Scientist: The target is the Peptidase M12A domain-containing protein from Tetranychus urticae.

Target sequence: MAPGSLWKDKTIPYEIDPALASHRATILAAMNEISGTTCIKFVPRNGQTRYLNIKSSQSCNVVVGSIPGGTPLNLSNMCVCKGIIMHGLYHAAGAARPGDTGPYHEDGFPCVRLTYDINNAQLCTKNVLNQAEINNLKKIYKC

Starting minibinder: MKEEIKKAYEAAVEELKEVAKRVGLSEEDLERALKKLKDLYEKIIKEYEEGKGNFPLFVIQVEN

Modelled complex:
Amino acid sequence: MAPGSLWKDKTIPYEIDPALASHRATILAAMNEISGTTCIKFVPRNGQTRYLNIKSSQSCNVVVGSIPGGTPLNLSNMCVCKGIIMHGLYHAAGAARPGDTGPYHEDGFPCVRLTYDINNAQLCTKNVLNQAEINNLKKIYKC
Amino acid sequence: MKEEIKKAYEAAVEELKEVAKRVGLSEEDLERALKKLKDLYEKIIKEYEEGKGNFPLFVIQVEN
């Protein structure tokens, strides 16, 4: 079983779109909540072909786990707050959310599962991962 | 807000098409995924109209 997929060596290389420069501190703070509570590390990309590509966008969306050519975390001005970025990073690290799922093939891969999180003001003000989220990441990465 | 949700849906459609290229999703599987994304968009709009929802974070997972 080849997921899309956990990050090699528990390390997520990243790039941050220059257009998001004013939000860099918030993005780094969200990363630090994950790296400070789990064994996951974030490092600036230096040529890796699998990396987290944090981009300015008209949408807020994220791909779960590592994919070829870069995993997008797309941020509009509606979601450049620490809580939502942290939740996006939680997914980018490989954590799937139970709930509504998109098209799925029992026999097919790659298959794509689609869902959404309800974005609200309370999520935006979240400063830390909750214990269940921390425990799930630790379980996935065998911290 | 409904217009912003529509813009977010349209951008998610384009991202899904790009992801499909990168992971080699067949045209048939991409069509199924796009239909599901449309169904999710319609659900989000209904929830927003009922006062139960807010701006979405779309999550795309590739299964193997």

All structures and binding changes here are computed predictions, not measurements.

Take the binder mutation Ala8 to Leu, in helix 1. The alanine rests against target Ser59 and hydrogen-bonds to it through its backbone. Is this variant predicted to improve on our reference, the starting design?

Colleague: No, it is a large predicted step backward. Leu8 touches target Ser59 and Cys60, but the hydrogen bond is gone. A bulky, branched hydrophobic group probably fits poorly against this polar loop.

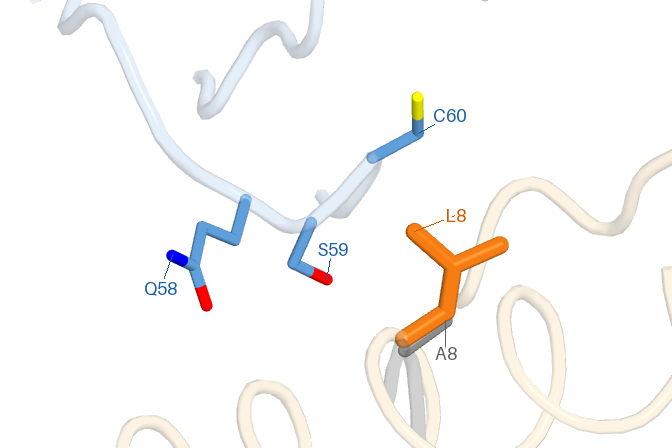
Binder Ala8 to Leu, with the old side chain gray, the new one orange, and target Gln58, Ser59 and Cys60 blue. Only one of the repeated predictions is pictured each time, with dashes for its possible hydrogen bonds; the text follows the consensus of the predictions, so the two can differ.

Scientist: Binder Arg22 hydrogen-bonds to the backbone of target Gly69 and Gly70. Binder Phe55 touches target Cys60 and Met78 and bonds backbone to backbone with Asn119, while binder Gln61 lies against target Val64 and Arg113. Predict how Arg22 to Ala, Phe55 to Thr and Gln61 to Met together shift affinity.

Colleague: Downward; predicted affinity drops. Met61 adds contact with target Ala96, but Ala22 loses the glycine bonds and Thr55 keeps only target Met78. Those losses may outweigh the gain, though no mutation is isolated.

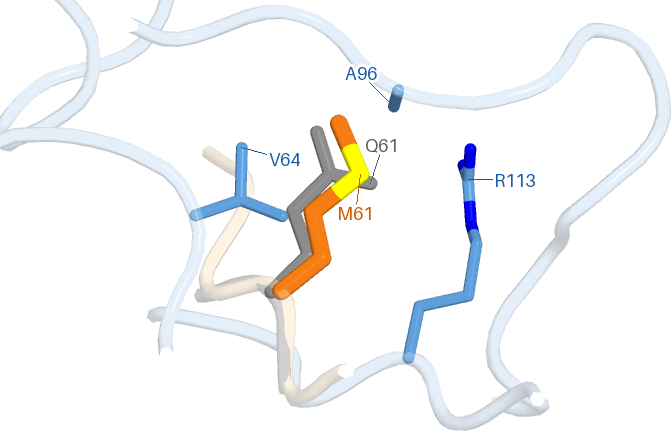
Binder Gln61 to Met, beside target Val64, Ala96 and Arg113.

Scientist: Pro56, in the loop before the binder's strand, sits against target Tyr116. In your opinion, does Pro56 to Met push affinity up or down?

Colleague: Neither direction, the prediction suggests, so the reference stays. Met56 only grazes target Cys60, Met78 and Asp117, and binder Glu47 loses its hydrogen bond to target Tyr116. The proline seems dispensable.

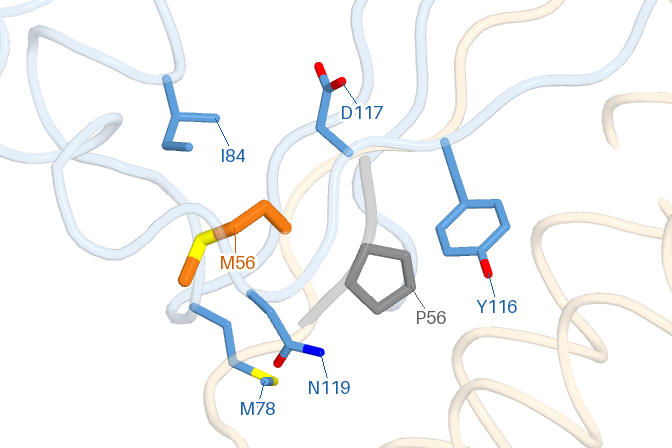
Binder Pro56 to Met, with target Met78, Tyr116 and Asp117.

Scientist: In binder helix 2, Ala33 brushes target Val112 and Leu114, and Ile44 meets target Tyr116. Can I order Ala33 to Tyr and Ile44 to Leu, plus Ala8 to Gln beside target Ser59, without losing binding?

Colleague: No, binding is predicted to drop. Gln8 preserves the alanine's contacts, but neither Tyr33 nor Leu44 steadily touches the target, and binder Leu16 leaves target Leu114. The helices may sit less snugly, though the blame cannot be divided.

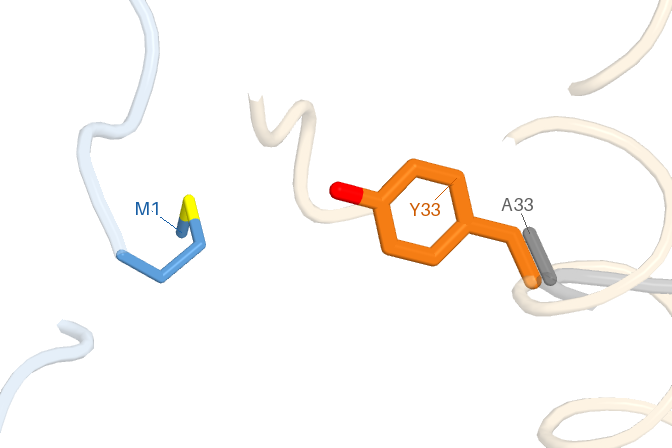
Binder Ala33 to Tyr, with target Met1 and the old binder laid onto the new pose.

Scientist: Combine Ala8 to Gln instead with Arg32 to Thr and Glu47 to Val. In binder helix 2, Arg32 has no lasting target contact, and Glu47 bonds to target Tyr116. What is the net effect on binding?

Colleague: No net effect is predicted, and none of these is kept. Gln8 shifts to target Gln58, Thr32 reaches target Pro103, and Val47 has no steady partner. Binder Leu57 loses its backbone bond to target Asp117 but gains packing with target Val62 and Ile84, so the changes may cancel.

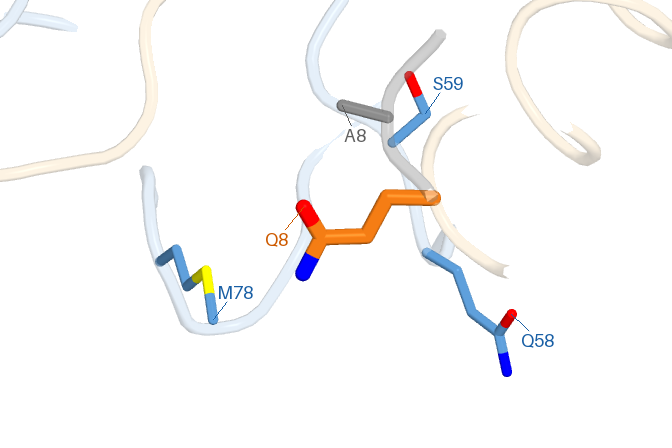
Binder Ala8 to Gln, with target Gln58, Ser59 and Met78.

Scientist: In binder helix 1, Ala12 lightly touches target Ser59 and Asn61, and Val23 skims target Ile67, Pro68 and Pro110. Leu25, in the following loop, covers target Pro110 and Val112. Are Ala12 to Pro, Val23 to Met and Leu25 to Trp predicted to improve on the reference?

Colleague: No, they are a large predicted step backward. The binder cannot be placed reliably, so its contacts are unknown. Proline may disrupt the helix, though either enlarged side chain could contribute.

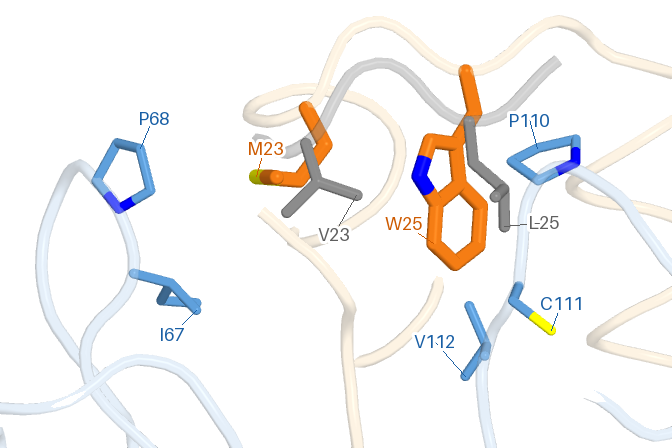
Binder Leu25 to Trp and Val23 to Met, with target Ile67, Pro110 and Val112.

Scientist: Phe58, in the binder's strand, forms backbone hydrogen bonds with target Cys60 and Val62 and leans on Asn61 between them. Predict which way Phe58 to Thr shifts affinity.

Colleague: Neither way; predicted affinity is about unchanged, and the reference stays. Thr58 keeps all those contacts, suggesting that backbone pairing matters more here than the ring.

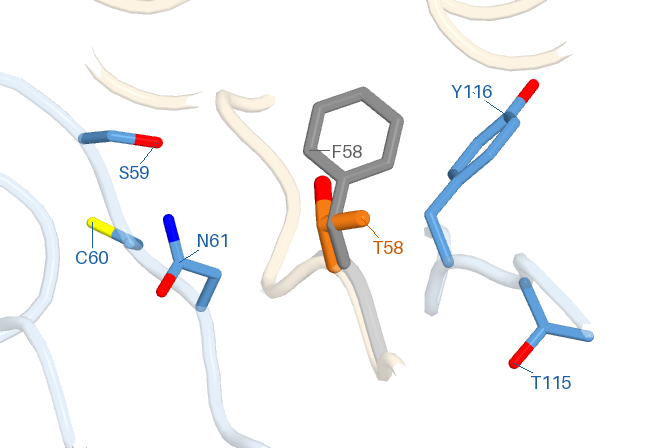
Binder Phe58 to Thr, with target Cys60, Asn61 and Tyr116.

Scientist: Binder Glu15 forms a salt bridge with target Lys55, hydrogen-bonds to Asn74 and touches Pro72. Binder Leu16 meets target Leu114. Do Glu15 to Gln and Leu16 to Gly, with Phe58 to Asp in the paired strand, push affinity up or down?

Colleague: Far down in the prediction, with no trustworthy bound arrangement. Glutamine removes a charge, glycine tends to loosen helices, and aspartate suits strands poorly. Any of these could matter.

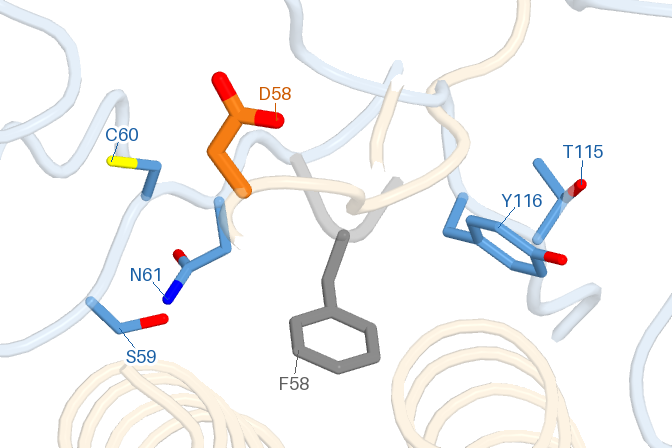
Binder Phe58 to Asp, laid onto the earlier design's pose, with target Cys60, Asn61 and Tyr116.

Scientist: The binder's own Val62, further along the strand, only brushes target Gly4, Pro110, Cys111 and Val112. Can I order Val62 to Asn without losing binding?

Colleague: Yes, binding is expected to hold steady, though the reference stays. Asn62 just grazes target Gly4, and some packing elsewhere slips. This side chain probably contributes little.

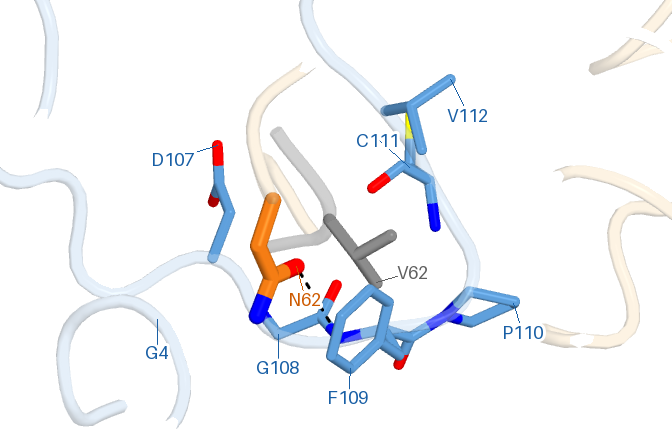
Binder Val62 to Asn, with target Gly4, Pro110, Cys111 and Val112.

Scientist: Leu57, at the start of the binder's strand, nestles against target Cys60, Asn61 and Asp117, sharing a backbone bond with the last. What is the net effect of Leu57 to Lys?

Colleague: A large net loss in predicted binding. Lys57 keeps the backbone bond but loses target Asn61. The likely cost is burying a charge in a pocket near the target's hydrophobic Ile84.

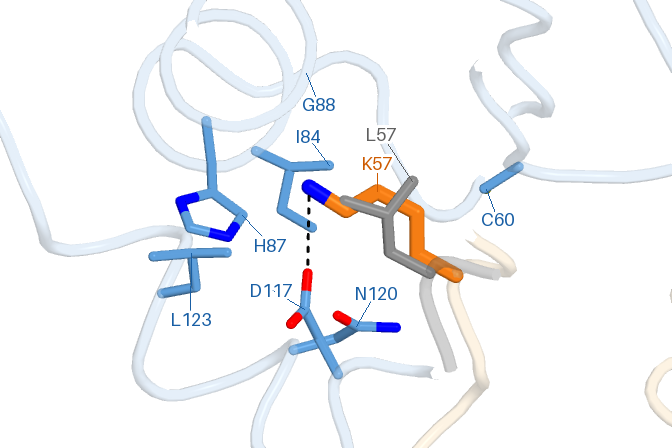
Binder Leu57 to Lys, with target Cys60, Ile84, His87 and Asp117.

Scientist: Binder Ile60 pairs with the backbone of target Val62 and Val64 and touches target Val63 and Leu114. Combine Ile60 to Leu with Leu25 to Phe, by target Pro110 and Val112, and Val62 to Ala at that lightly engaged binder position. Is this a predicted improvement?

Colleague: No, it is predicted to be roughly equal, and is not kept. Leu60 retains the pairing but loses target Leu114, Phe25 has no stable contact, and Ala62 skims target Ile67. The contacts don't explain why thinner packing costs so little.

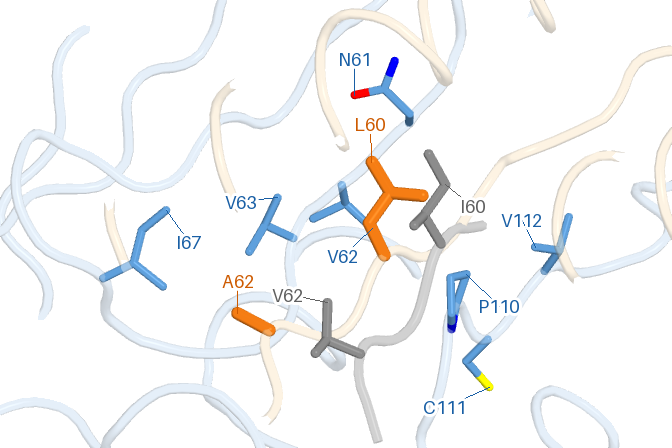
Binder Ile60 to Leu and Val62 to Ala, with target Val62, Val63 and Ile67.

Scientist: Binder Gln61 lies against target Val64 and Arg113 and pairs with the arginine's backbone. Predict the direction in which Gln61 to Glu shifts affinity.

Colleague: Upward; predicted affinity rises greatly, and this variant becomes the reference. Glu61 keeps those contacts and adds a salt bridge to target Arg113. With nearly the same shape as glutamine, it probably gains by putting a negative charge beside a positive one.

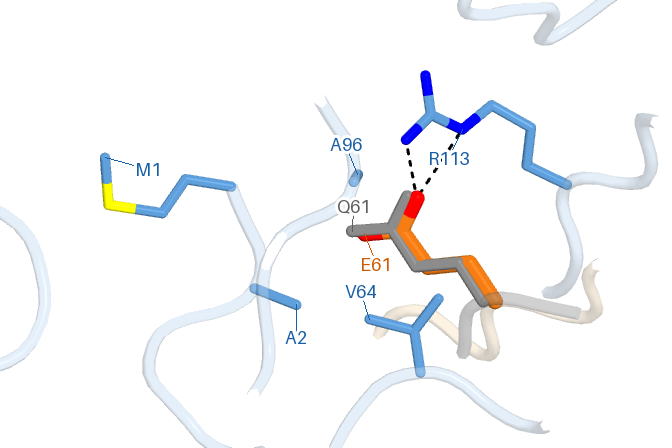
Binder Gln61 to Glu, with target Val64, Ala96 and Arg113.

Scientist: Arg22, in binder helix 1, now rests on target Gly69 and bonds to the backbone there and at Gly70. Does Arg22 to Lys push affinity up or down?

Colleague: Neither direction, as modelled, so the reference stays. Lys22 touches target Ile67 and Gly69 and keeps the Gly70 bond. One long, positive hydrogen-bond donor apparently substitutes for another.

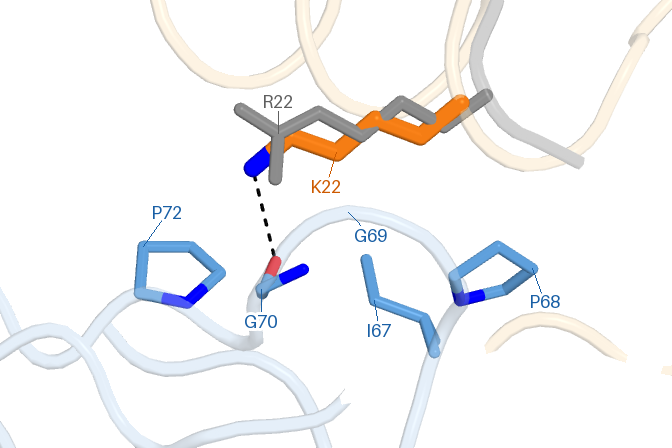
Binder Arg22 to Lys, with target Ile67, Gly69 and Gly70.

Scientist: Binder Ala12 only just reaches target Ser59 and Asn61, and binder Phe58 leans on that same asparagine. Can I order Ala12 to Met and Phe58 to Tyr, along with Arg22 to Lys, without losing binding?

Colleague: Yes, binding is predicted to improve, and all three enter the reference. Met12 settles against target Asn61, Tyr58 keeps the phenylalanine's contacts, and Lys22 behaves as before. Binder Leu16 and Lys36 gain contact with target Leu114, while binder Ala8 loses its hydrogen bond. Since the lysine alone is neutral, fuller packing from the other mutations is a plausible cause, but neither is isolated.

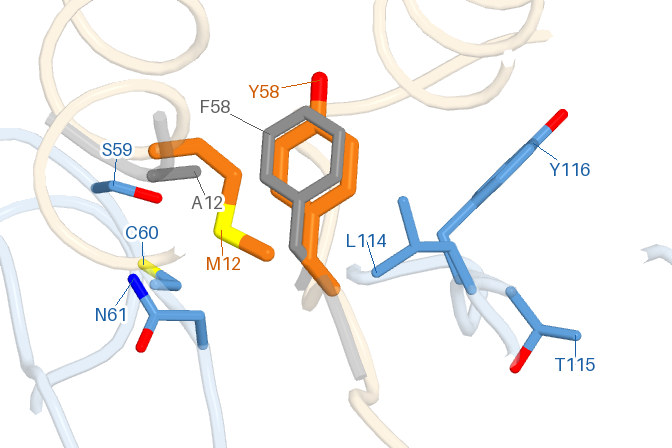
Binder Phe58 to Tyr and Ala12 to Met, with target Ser59, Asn61 and Tyr116.

Scientist: Binder Ala8 still touches target Ser59, binder Glu15 engages target Lys55, Pro72 and Asn74, and binder Leu57 meets target Cys60, Asn61 and Asp117. What is the net effect of Ala8 to Ser, Glu15 to Val and Leu57 to Phe?

Colleague: A net gain in predicted binding, making this the reference. Ser8 hydrogen-bonds to target Ser59, and Val15 trades the glutamate's partners for target Asn61. Phe57 keeps its backbone bond and extends to target Val62, Ile84, His87 and Gly88. Filling that pocket with a hydrophobic ring may help, consistent with lysine's poor showing there, but the credit belongs to the set.

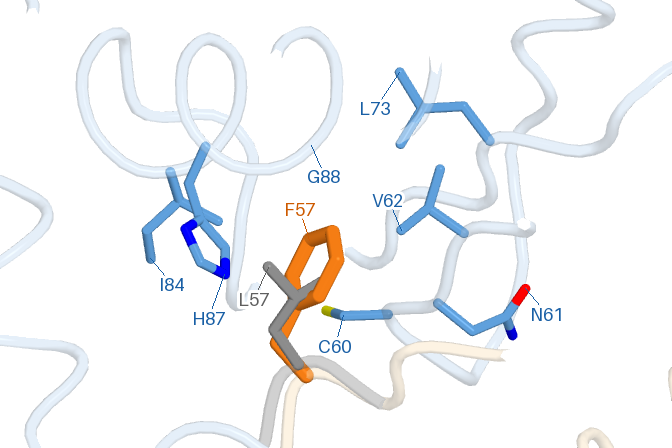
Binder Leu57 to Phe, with target Val62, Ile84, His87 and Gly88.

Scientist: Binder Val15 now touches target Asn61. Binder Asp29, in helix 2, grazes target Phe109 and Pro110, and binder loop residue Asn54 skims target Ile118 through Ala121. Are Val15 to Glu, Asp29 to Glu and Asn54 to Gly predicted to improve on the reference?

Colleague: No, the prediction is roughly equal, so the reference stays. Glu15 regains its former partners, salt bridge included, while Glu29 and Gly54 hardly reach the target. This suggests that position 15 accepts either residue, although the other mutations could mask a difference.

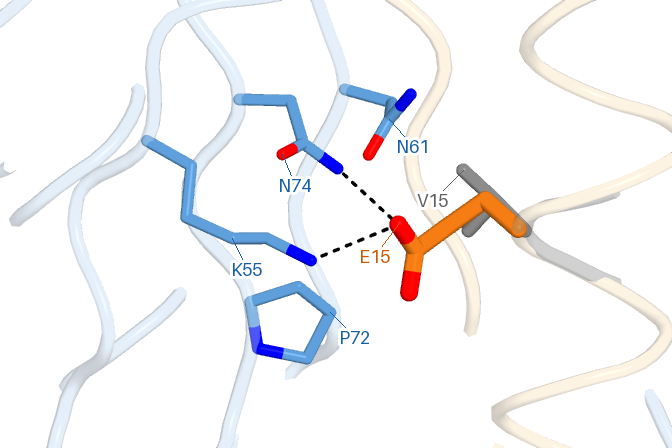
Binder Val15 to Glu, with target Lys55, Asn61, Pro72 and Asn74.

Scientist: Which design is best overall?

Colleague: The one carrying Ala8 to Ser, Ala12 to Met, Glu15 to Val, Arg22 to Lys, Leu57 to Phe, Phe58 to Tyr and Gln61 to Glu. It is predicted to bind far better than the start, with a confidently modelled interface.

Final sequence: MKEEIKKSYEAMVEVLKEVAKKVGLSEEDLERALKKLKDLYEKIIKEYEEGKGNFPFYVIEVEN

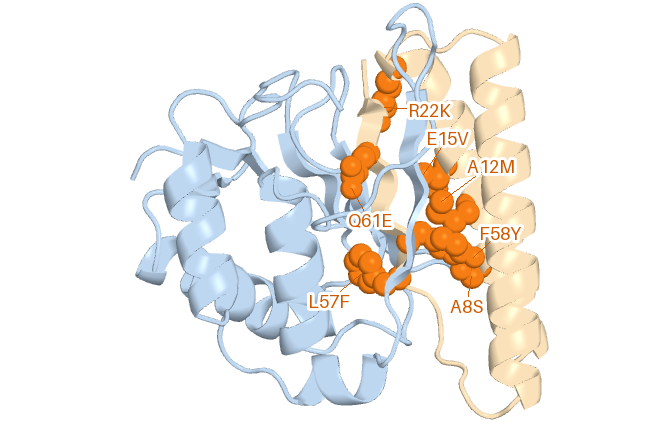
The final complex, with the target pale blue, the binder pale orange, and side chains that differ from the start as orange spheres.

Scientist: What does this target want from a binder?

Colleague: The predictions favor a binder strand, positions 57 to 63, whose backbone pairs with target Cys60, Val62 and Val64 on one side and Cys111, Arg113, Thr115 and Asp117 on the other. The clearest side-chain gain is glutamate at binder position 61, facing target Arg113. Position 57 appears to want a large hydrophobic residue. Binder Val59 and Ile60 supply further nonpolar packing, while 58 accepts an aromatic residue or threonine and 62 is permissive.

Around that strand, the favored binder has a small residue at 8, methionine at 12 against target Asn61, and lysine or arginine at 22 by target Gly70. Its Phe55 covers target Cys60 and Met78, and hydrophobic helix residues such as Leu40 and Ile44 cover the patch formed by target Leu114 and Tyr116.

The predictions argue against leucine at binder position 8 and lysine at 57. Less certainly, because they come only in combinations, they also discourage proline or glycine within helix 1, tyrosine at 33, aspartate at 58, and shrinking 22 and 55 together.